# Editing a nanobody against a Clavicipitaceae integral membrane protein

The target is an integral membrane protein from Clavicipitaceae, or possibly one domain of it: MTKSLQVTAASWALISVAHAAAAKDWQSNAKFQTLSRVSRSCARIGWYQGSGFMFISALLNYAWSRNPALLLDPVHKAIAGALVAVMWVSGWRYAKAGVTGNMVAVGAMGALQTYSVFVA

The starting nanobody, numbered sequentially along its chain, is: QVQLQESGGGLVQAGGSLRLSCAASGNTSGFRVAGWYRQAPGKEREFVAAINEVGSTIYADSVKGRFTISRDNAKNTVYLQMNSLKPEDTAVYYCASVSGAYWGQGTQVTVSS

Modelled complex:
Amino acid sequence: MTKSLQVTAASWALISVAHAAAAKDWQSNAKFQTLSRVSRSCARIGWYQGSGFMFISALLNYAWSRNPALLLDPVHKAIAGALVAVMWVSGWRYAKAGVTGNMVAVGAMGALQTYSVFVA
Amino acid sequence: QVQLQESGGGLVQAGGSLRLSCAASGNTSGFRVAGWYRQAPGKEREFVAAINEVGSTIYADSVKGRFTISRDNAKNTVYLQMNSLKPEDTAVYYCASVSGAYWGQGTQVTVSS
């Protein structure tokens, strides 16, 4: 359990950085630049809030790796469940949109989180 | 608020068994989730096992299958049955609340080869 939680924490941290770095790939699109100020701002800010979410998830898994007894509290289990739900709902939406790379990434992150908290 | 007293440590040969006890007294409402932790000389304290008030348990990978945590709520006591002991299990074992607010004084477990 402790090692899988450490791997999960490192994986959340890595995907957080990669997610922030990927922002330019879609924000530099010419049609994106023609959107309203509100639409561009919500998309940009929402994207970086997503990176923040992933970093917080890394910190949570690190905290759980230091004290796995926390996962005997139903609130901490629910937090882990919410992390998985966000990833797999995102994966479902990426699959419907045909964005396969993102689908695989978030699906795998959800699977790793499920394994580290609910299986290992 | 809550006072924790460990007992049951000692010297044992590799492959042997010991049973640790942690008796809680005072205001035990803060002891819903109880844990055993251990610290070997020169190393950071590490998690061993935990149990909640309904009997759900969690174990460190290094002790899974060899150690069993249990509790007797009527006695406010938590137990750690340690079987198939190895020299690397040598440490001071602490009973603590999950919050880290309450710790016992520790009991020495020494496993000789």

All structures here are computed, and each edit's effect comes from comparing predicted interfaces, with nothing measured.

## S56L/I58L

With S56L/I58L, both in the binder's CDR2, the modelled interaction gets weaker. Ile58 rests against the target's Met1, Pro68, Leu71 and Leu72, and Leu58 keeps all but Leu71. Position 56 only grazes Leu72 as either residue, while the binder's Asn52 loses its packing against Leu72. Moving the side-chain branch at 58 may disturb the local fit, though either edit could be responsible. The starting design remains the parent sequence.

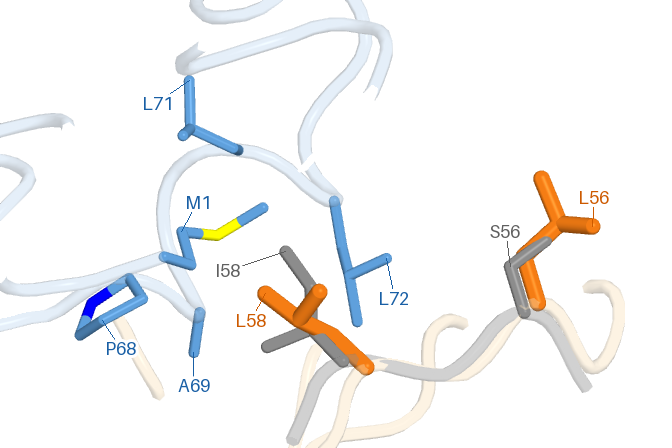
I58L and S56L near target Met1, Pro68, Leu71 and Leu72, with old side chains gray, new ones orange and target residues blue. These views use one predicted model apiece and draw its polar contacts as dashes; the text goes by what most predictions agree on, which may be fewer bonds.

## I51L/N52M

The CDR2 candidate I51L/N52M scores far below the parent sequence. In the parent, Ile51 hardly reaches the target's Leu72, whereas Asn52 lies against that residue and hydrogen-bonds to its backbone. The candidate cannot be placed reliably on the target, so its contacts are unknown. A longer methionine may fit poorly in the space asparagine occupies. Neither edit is kept.

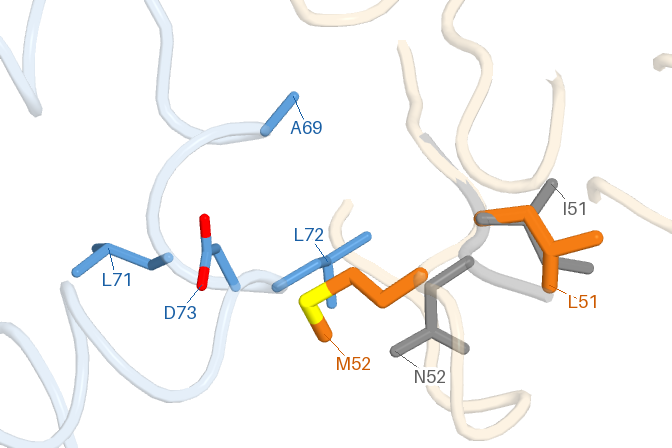
N52M and I51L, laid onto the parent's pose, near target Leu71, Leu72 and Asp73.

## I58V/V98A

Computed binding goes up with I58V/V98A, which shortens side chains in CDR2 and CDR3. Val58 still meets the target's Met1, Pro68 and Leu72 but gives up Leu71. Ala98 loses Leu70 while retaining Ala69 and the hydrogen bond to Asn67, which comes from the binder's backbone and needs no particular side chain.

Lost contacts do not explain a gain, although smaller residues may let the surfaces settle together more comfortably. The edits share the credit, and this candidate becomes the parent sequence.

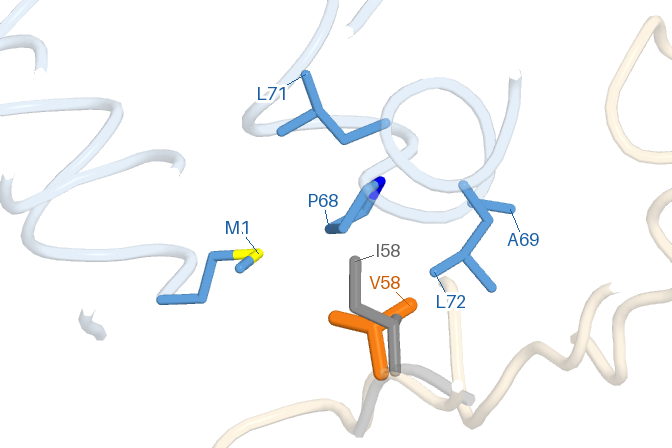
I58V beside target Met1, Pro68, Leu71 and Leu72.

## V58M/A98W

Enlarging the same positions with V58M/A98W is predicted to be strongly deleterious. No dependable binding arrangement emerges to replace the one in which Val58 meets the target's Met1, Pro68 and Leu72, and Ala98 meets Asn67 and Ala69. Tryptophan plausibly needs more room than position 98 offers, and the flexible methionine may contribute too. The parent sequence stands.

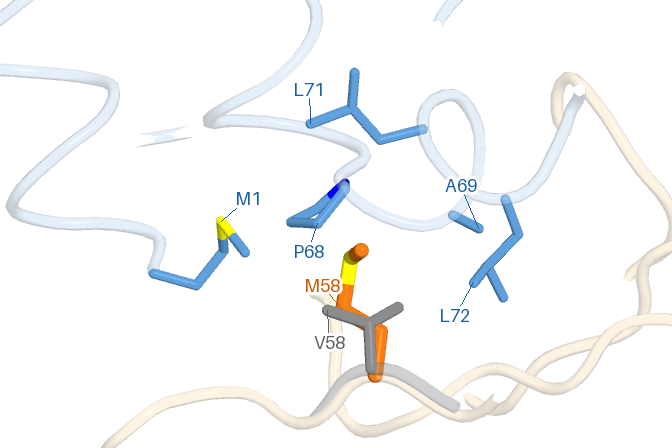
V58M near target Met1, Pro68 and Leu72.

## N52Y/A98F

N52Y/A98F is expected to reduce affinity sharply. It puts aromatic rings where the parent's Asn52 and Ala98 hydrogen-bond to the target's Leu72 and Asn67, respectively. The candidate's position on the target is uncertain, so crowding at either site is only an inference. Both edits are dropped.

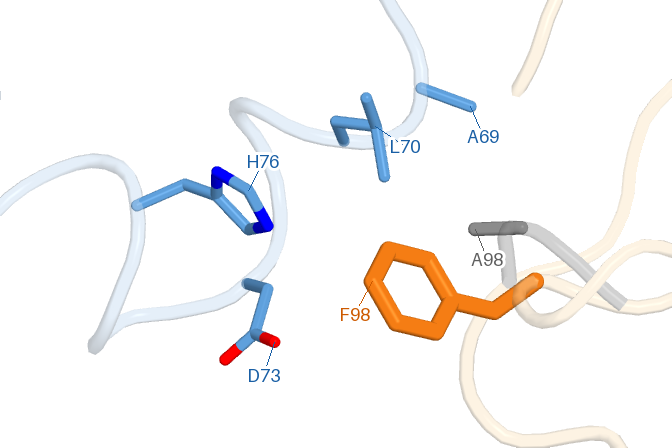
A98F near target Ala69, Leu70, Asp73 and His76.

## I51V/N52W

For I51V/N52W, the modelled interaction gets much weaker. Valine only trims the marginal Ile51, but tryptophan replaces the compact Asn52 directly against the target's Leu72. No trustworthy complex results. Every larger residue at 52 so far has accompanied a steep decline, which suggests limited space, although each came with another edit. The parent sequence is unchanged.

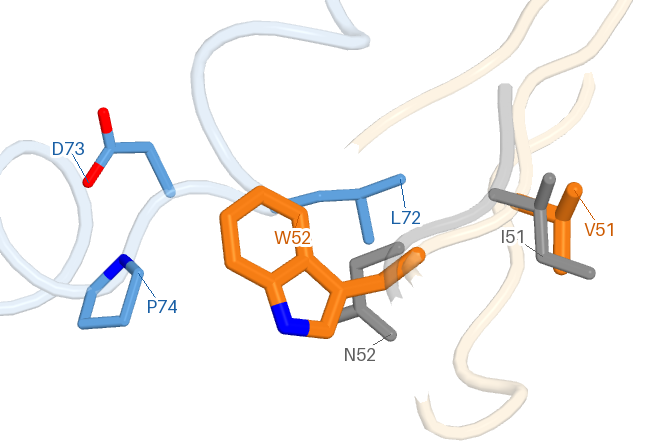
N52W and I51V near target Leu72, Asp73 and Pro74.

## R32L/V33I

In CDR1, R32L/V33I is predicted to be neutral. Arg32 brushes the target's Asp73 and Pro74, while Leu32 makes no consistent contact. Val33 touches Ala69 and Leu72, and the slightly longer Ile33 keeps Leu72 but exchanges Ala69 for Asp73. These shifts may each be unimportant or may cancel. The candidate is not carried forward.

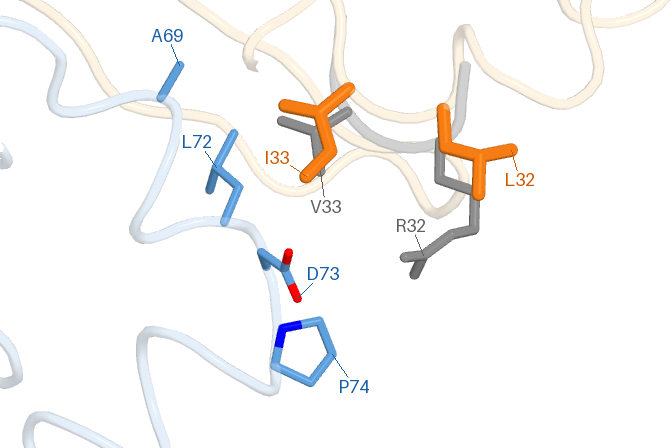
V33I and R32L near target Ala69, Leu72, Asp73 and Pro74.

## R32K/S56N

R32K/S56N scores about level with the parent sequence. Lysine preserves the positive charge at 32 but loses the faint contact with the target's Asp73 and Pro74. In CDR2, Asn56 skims Leu72 just as serine does. Both positions appear peripheral, and the parent sequence is retained.

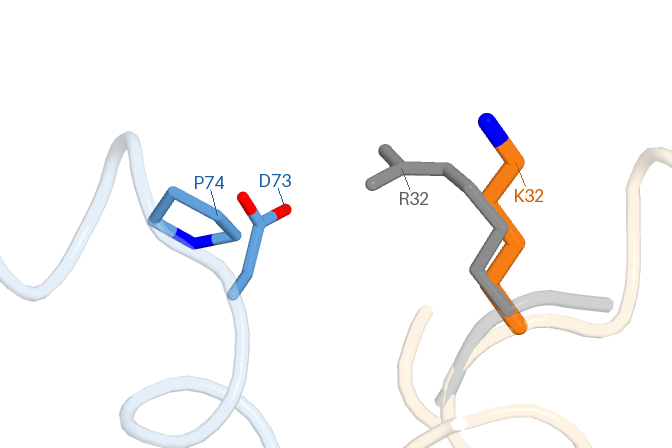
R32K near target Asp73 and Pro74.

## A50V/N52S

Computed binding goes down steeply with A50V/N52S in CDR2. The parent's Ala50 sits against the target's Ala69, and Asn52 holds Leu72, but the candidate has no well-defined placement. Two facing alanines suggest a close approach that valine's extra methyl groups could obstruct. Serine may also be too short for the hydrogen bond, and this pair cannot separate those effects. Neither edit is adopted.

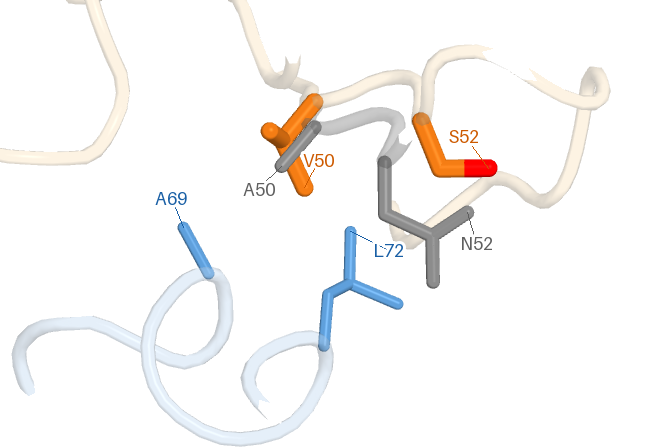
A50V and N52S near target Ala69 and Leu72.

## S56G/V58P

The candidate S56G/V58P is predicted to be highly deleterious. Ser56 has only a glancing contact with the target's Leu72, while Val58 lies against Met1, Pro68 and Leu72. Where the edited binder would sit is unresolved. Glycine loosens a backbone, and proline constrains it and removes its amide hydrogen, so CDR2 may lose its shape. The parent sequence stays.

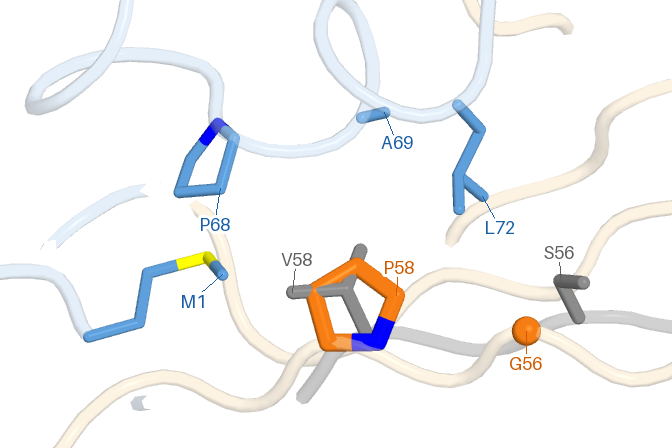
V58P and S56G near target Met1, Pro68 and Leu72.

## V33I/V54R

V33I/V54R is expected to enhance affinity. This time Ile33 in CDR1 keeps both of valine's partners, the target's Ala69 and Leu72, and adds Asp73. Position 54 in CDR2 has no persistent target contact as valine or arginine.

The wider reach of Ile33 is a plausible explanation. However, V33I was predicted to be neutral alongside R32L, so the retained Arg32 or an indirect effect of Arg54 may matter. Both edits enter the parent sequence.

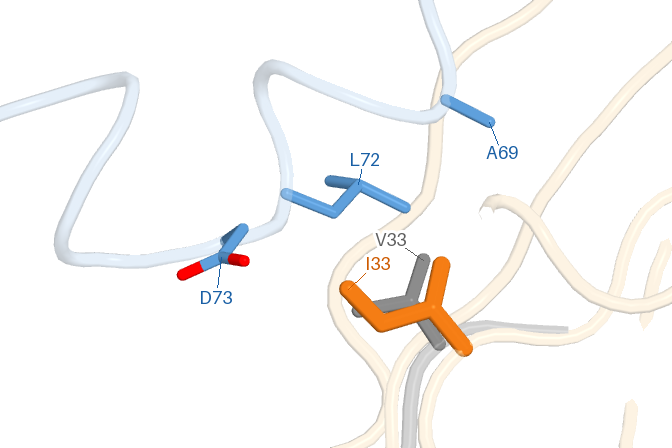
V33I beside target Ala69, Leu72 and Asp73.

## S56A/V58S

With S56A/V58S, computed binding goes down. Ala56 keeps the slight touch on the target's Leu72. Ser58 also reaches Leu72, but loses valine's contacts with Met1 and Pro68. A small, polar serine covers this nonpolar patch poorly, making position 58 the likelier cause. The parent sequence keeps Ser56 and Val58.

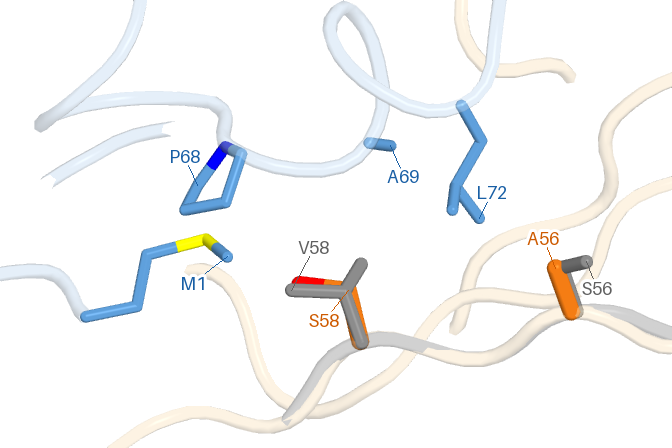
V58S and S56A near target Met1, Pro68 and Leu72.

## N52S/S56N

N52S/S56N leaves the modelled interaction essentially unchanged. Ser52 still rests on the target's Leu72 but no longer hydrogen-bonds to its backbone, and Asn56 remains marginal. The bond therefore seems dispensable here, and compact size at 52 may matter more. This also points toward A50V as the trouble in A50V/N52S, although that candidate had a different parent. These edits are not kept.

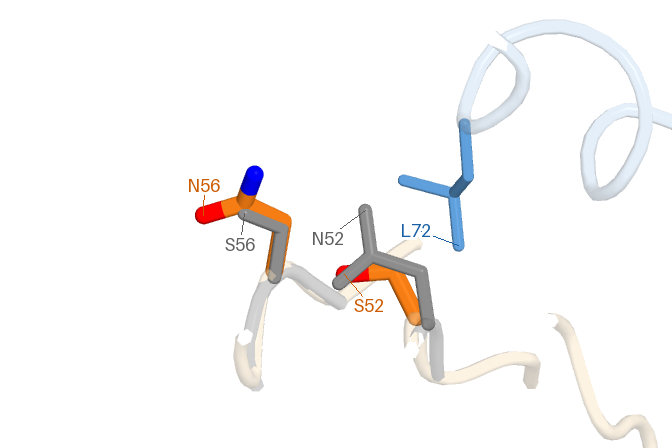
N52S and S56N beside target Leu72.

## A50L/N52G

A50L/N52G scores well below the parent sequence, a large drop. Leucine adds bulk where Ala50 meets the target's Ala69, and glycine removes the side chain that Asn52 lays against Leu72. The candidate's contacts cannot be read with confidence. Crowding at 50 would agree with the valine result, though glycine could also unsettle the loop. The parent sequence is retained.

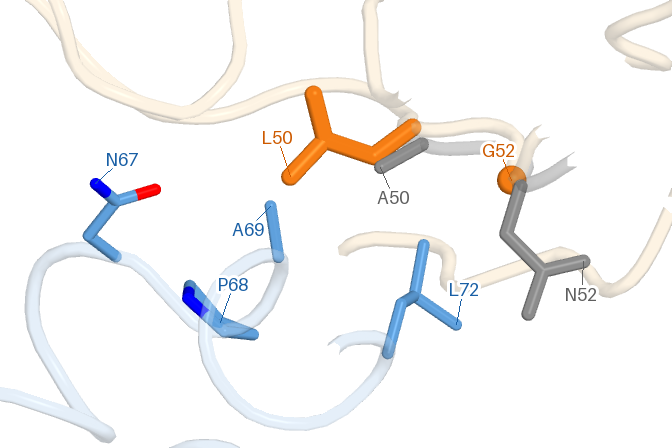
A50L and N52G near target Asn67, Pro68, Ala69 and Leu72.

## A50L/I51E

A50L/I51E is expected to reduce affinity greatly. Again no reliable complex forms in the model, even with Asn52 intact, which adds to the suspicion that Ala50 has little room opposite the target's Ala69. Ile51 only grazes Leu72, but this residue commonly points into a nanobody's core, where a charged glutamate could disrupt the fold. Both edits are set aside.

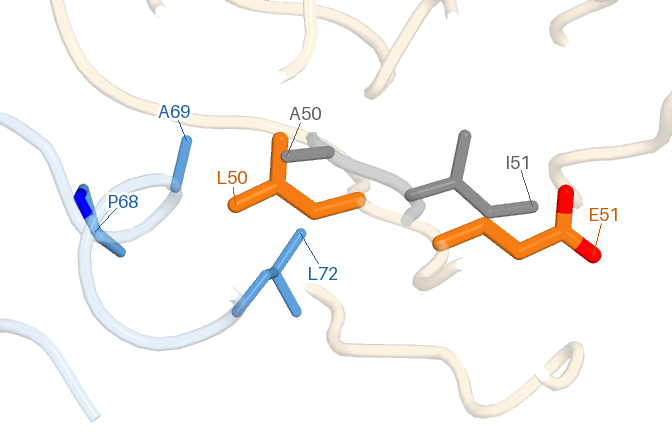
A50L and I51E near target Pro68, Ala69 and Leu72.

## R32K/S56N on the current parent sequence

Applied to the parent that carries Ile33 and Arg54, R32K/S56N is again predicted to be neutral. Lys32 loses arginine's light touch on the target's Asp73, and Asn56 still skims Leu72. The binder's Asp61 gains packing against the target's Met1, with no evident overall benefit. The parent sequence stays as it is.

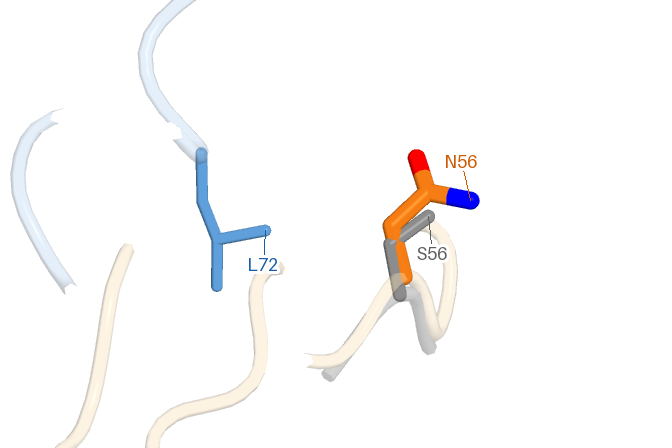
S56N beside target Leu72.

## The final design and what the target favors

The best design carries V33I/V54R/I58V/V98A. It scores far above the starting nanobody, and its predicted interface is moderately confident.

Its sequence is: QVQLQESGGGLVQAGGSLRLSCAASGNTSGFRIAGWYRQAPGKEREFVAAINERGSTVYADSVKGRFTISRDNAKNTVYLQMNSLKPEDTAVYYCASASGAYWGQGTQVTVSS

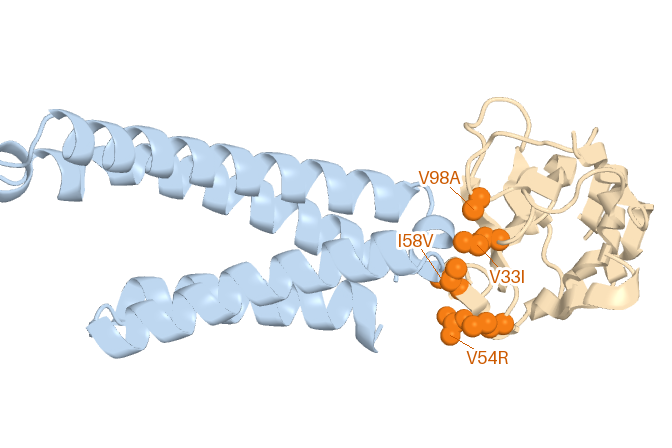
The whole final complex, with the target pale blue, the binder pale orange and side chains that differ from the start shown as orange spheres.

The predictions favor a close fit around the target's Arg66 to Asp73, a stretch of helix and loop, together with its N-terminus. Compact nonpolar binder residues cover much of this surface: Ile33 against Ala69, Leu72 and Asp73, Ala50 against Ala69, and Val58 against Met1, Pro68 and Leu72. Ala98 also meets Ala69 and hydrogen-bonds through its backbone to Asn67. At binder position 52, a small polar residue suits Leu72, with asparagine making a hydrogen bond and serine apparently tolerated.

The binder's framework supplies the rest. Tyr37 hydrogen-bonds to the target's Asn67, Glu44 forms a salt bridge with Arg66, Phe47 covers Pro68 and Ala69, and Asp61 hydrogen-bonds to the backbone of Met1 and Lys3. None of these binder residues was edited, so their importance is inferred from contacts alone.

The predictions disfavor anything larger than alanine among the residues tried at 50, long or aromatic side chains at 52, and aromatic rings at 98. At 58 they favor a nonpolar residue branched near the backbone, such as valine, over leucine, methionine, proline or serine. Ile51 is best left alone, while 32 and 56 accept conservative changes. Because every candidate paired two edits, these preferences are patterns across candidates, and no single edit's effect is isolated.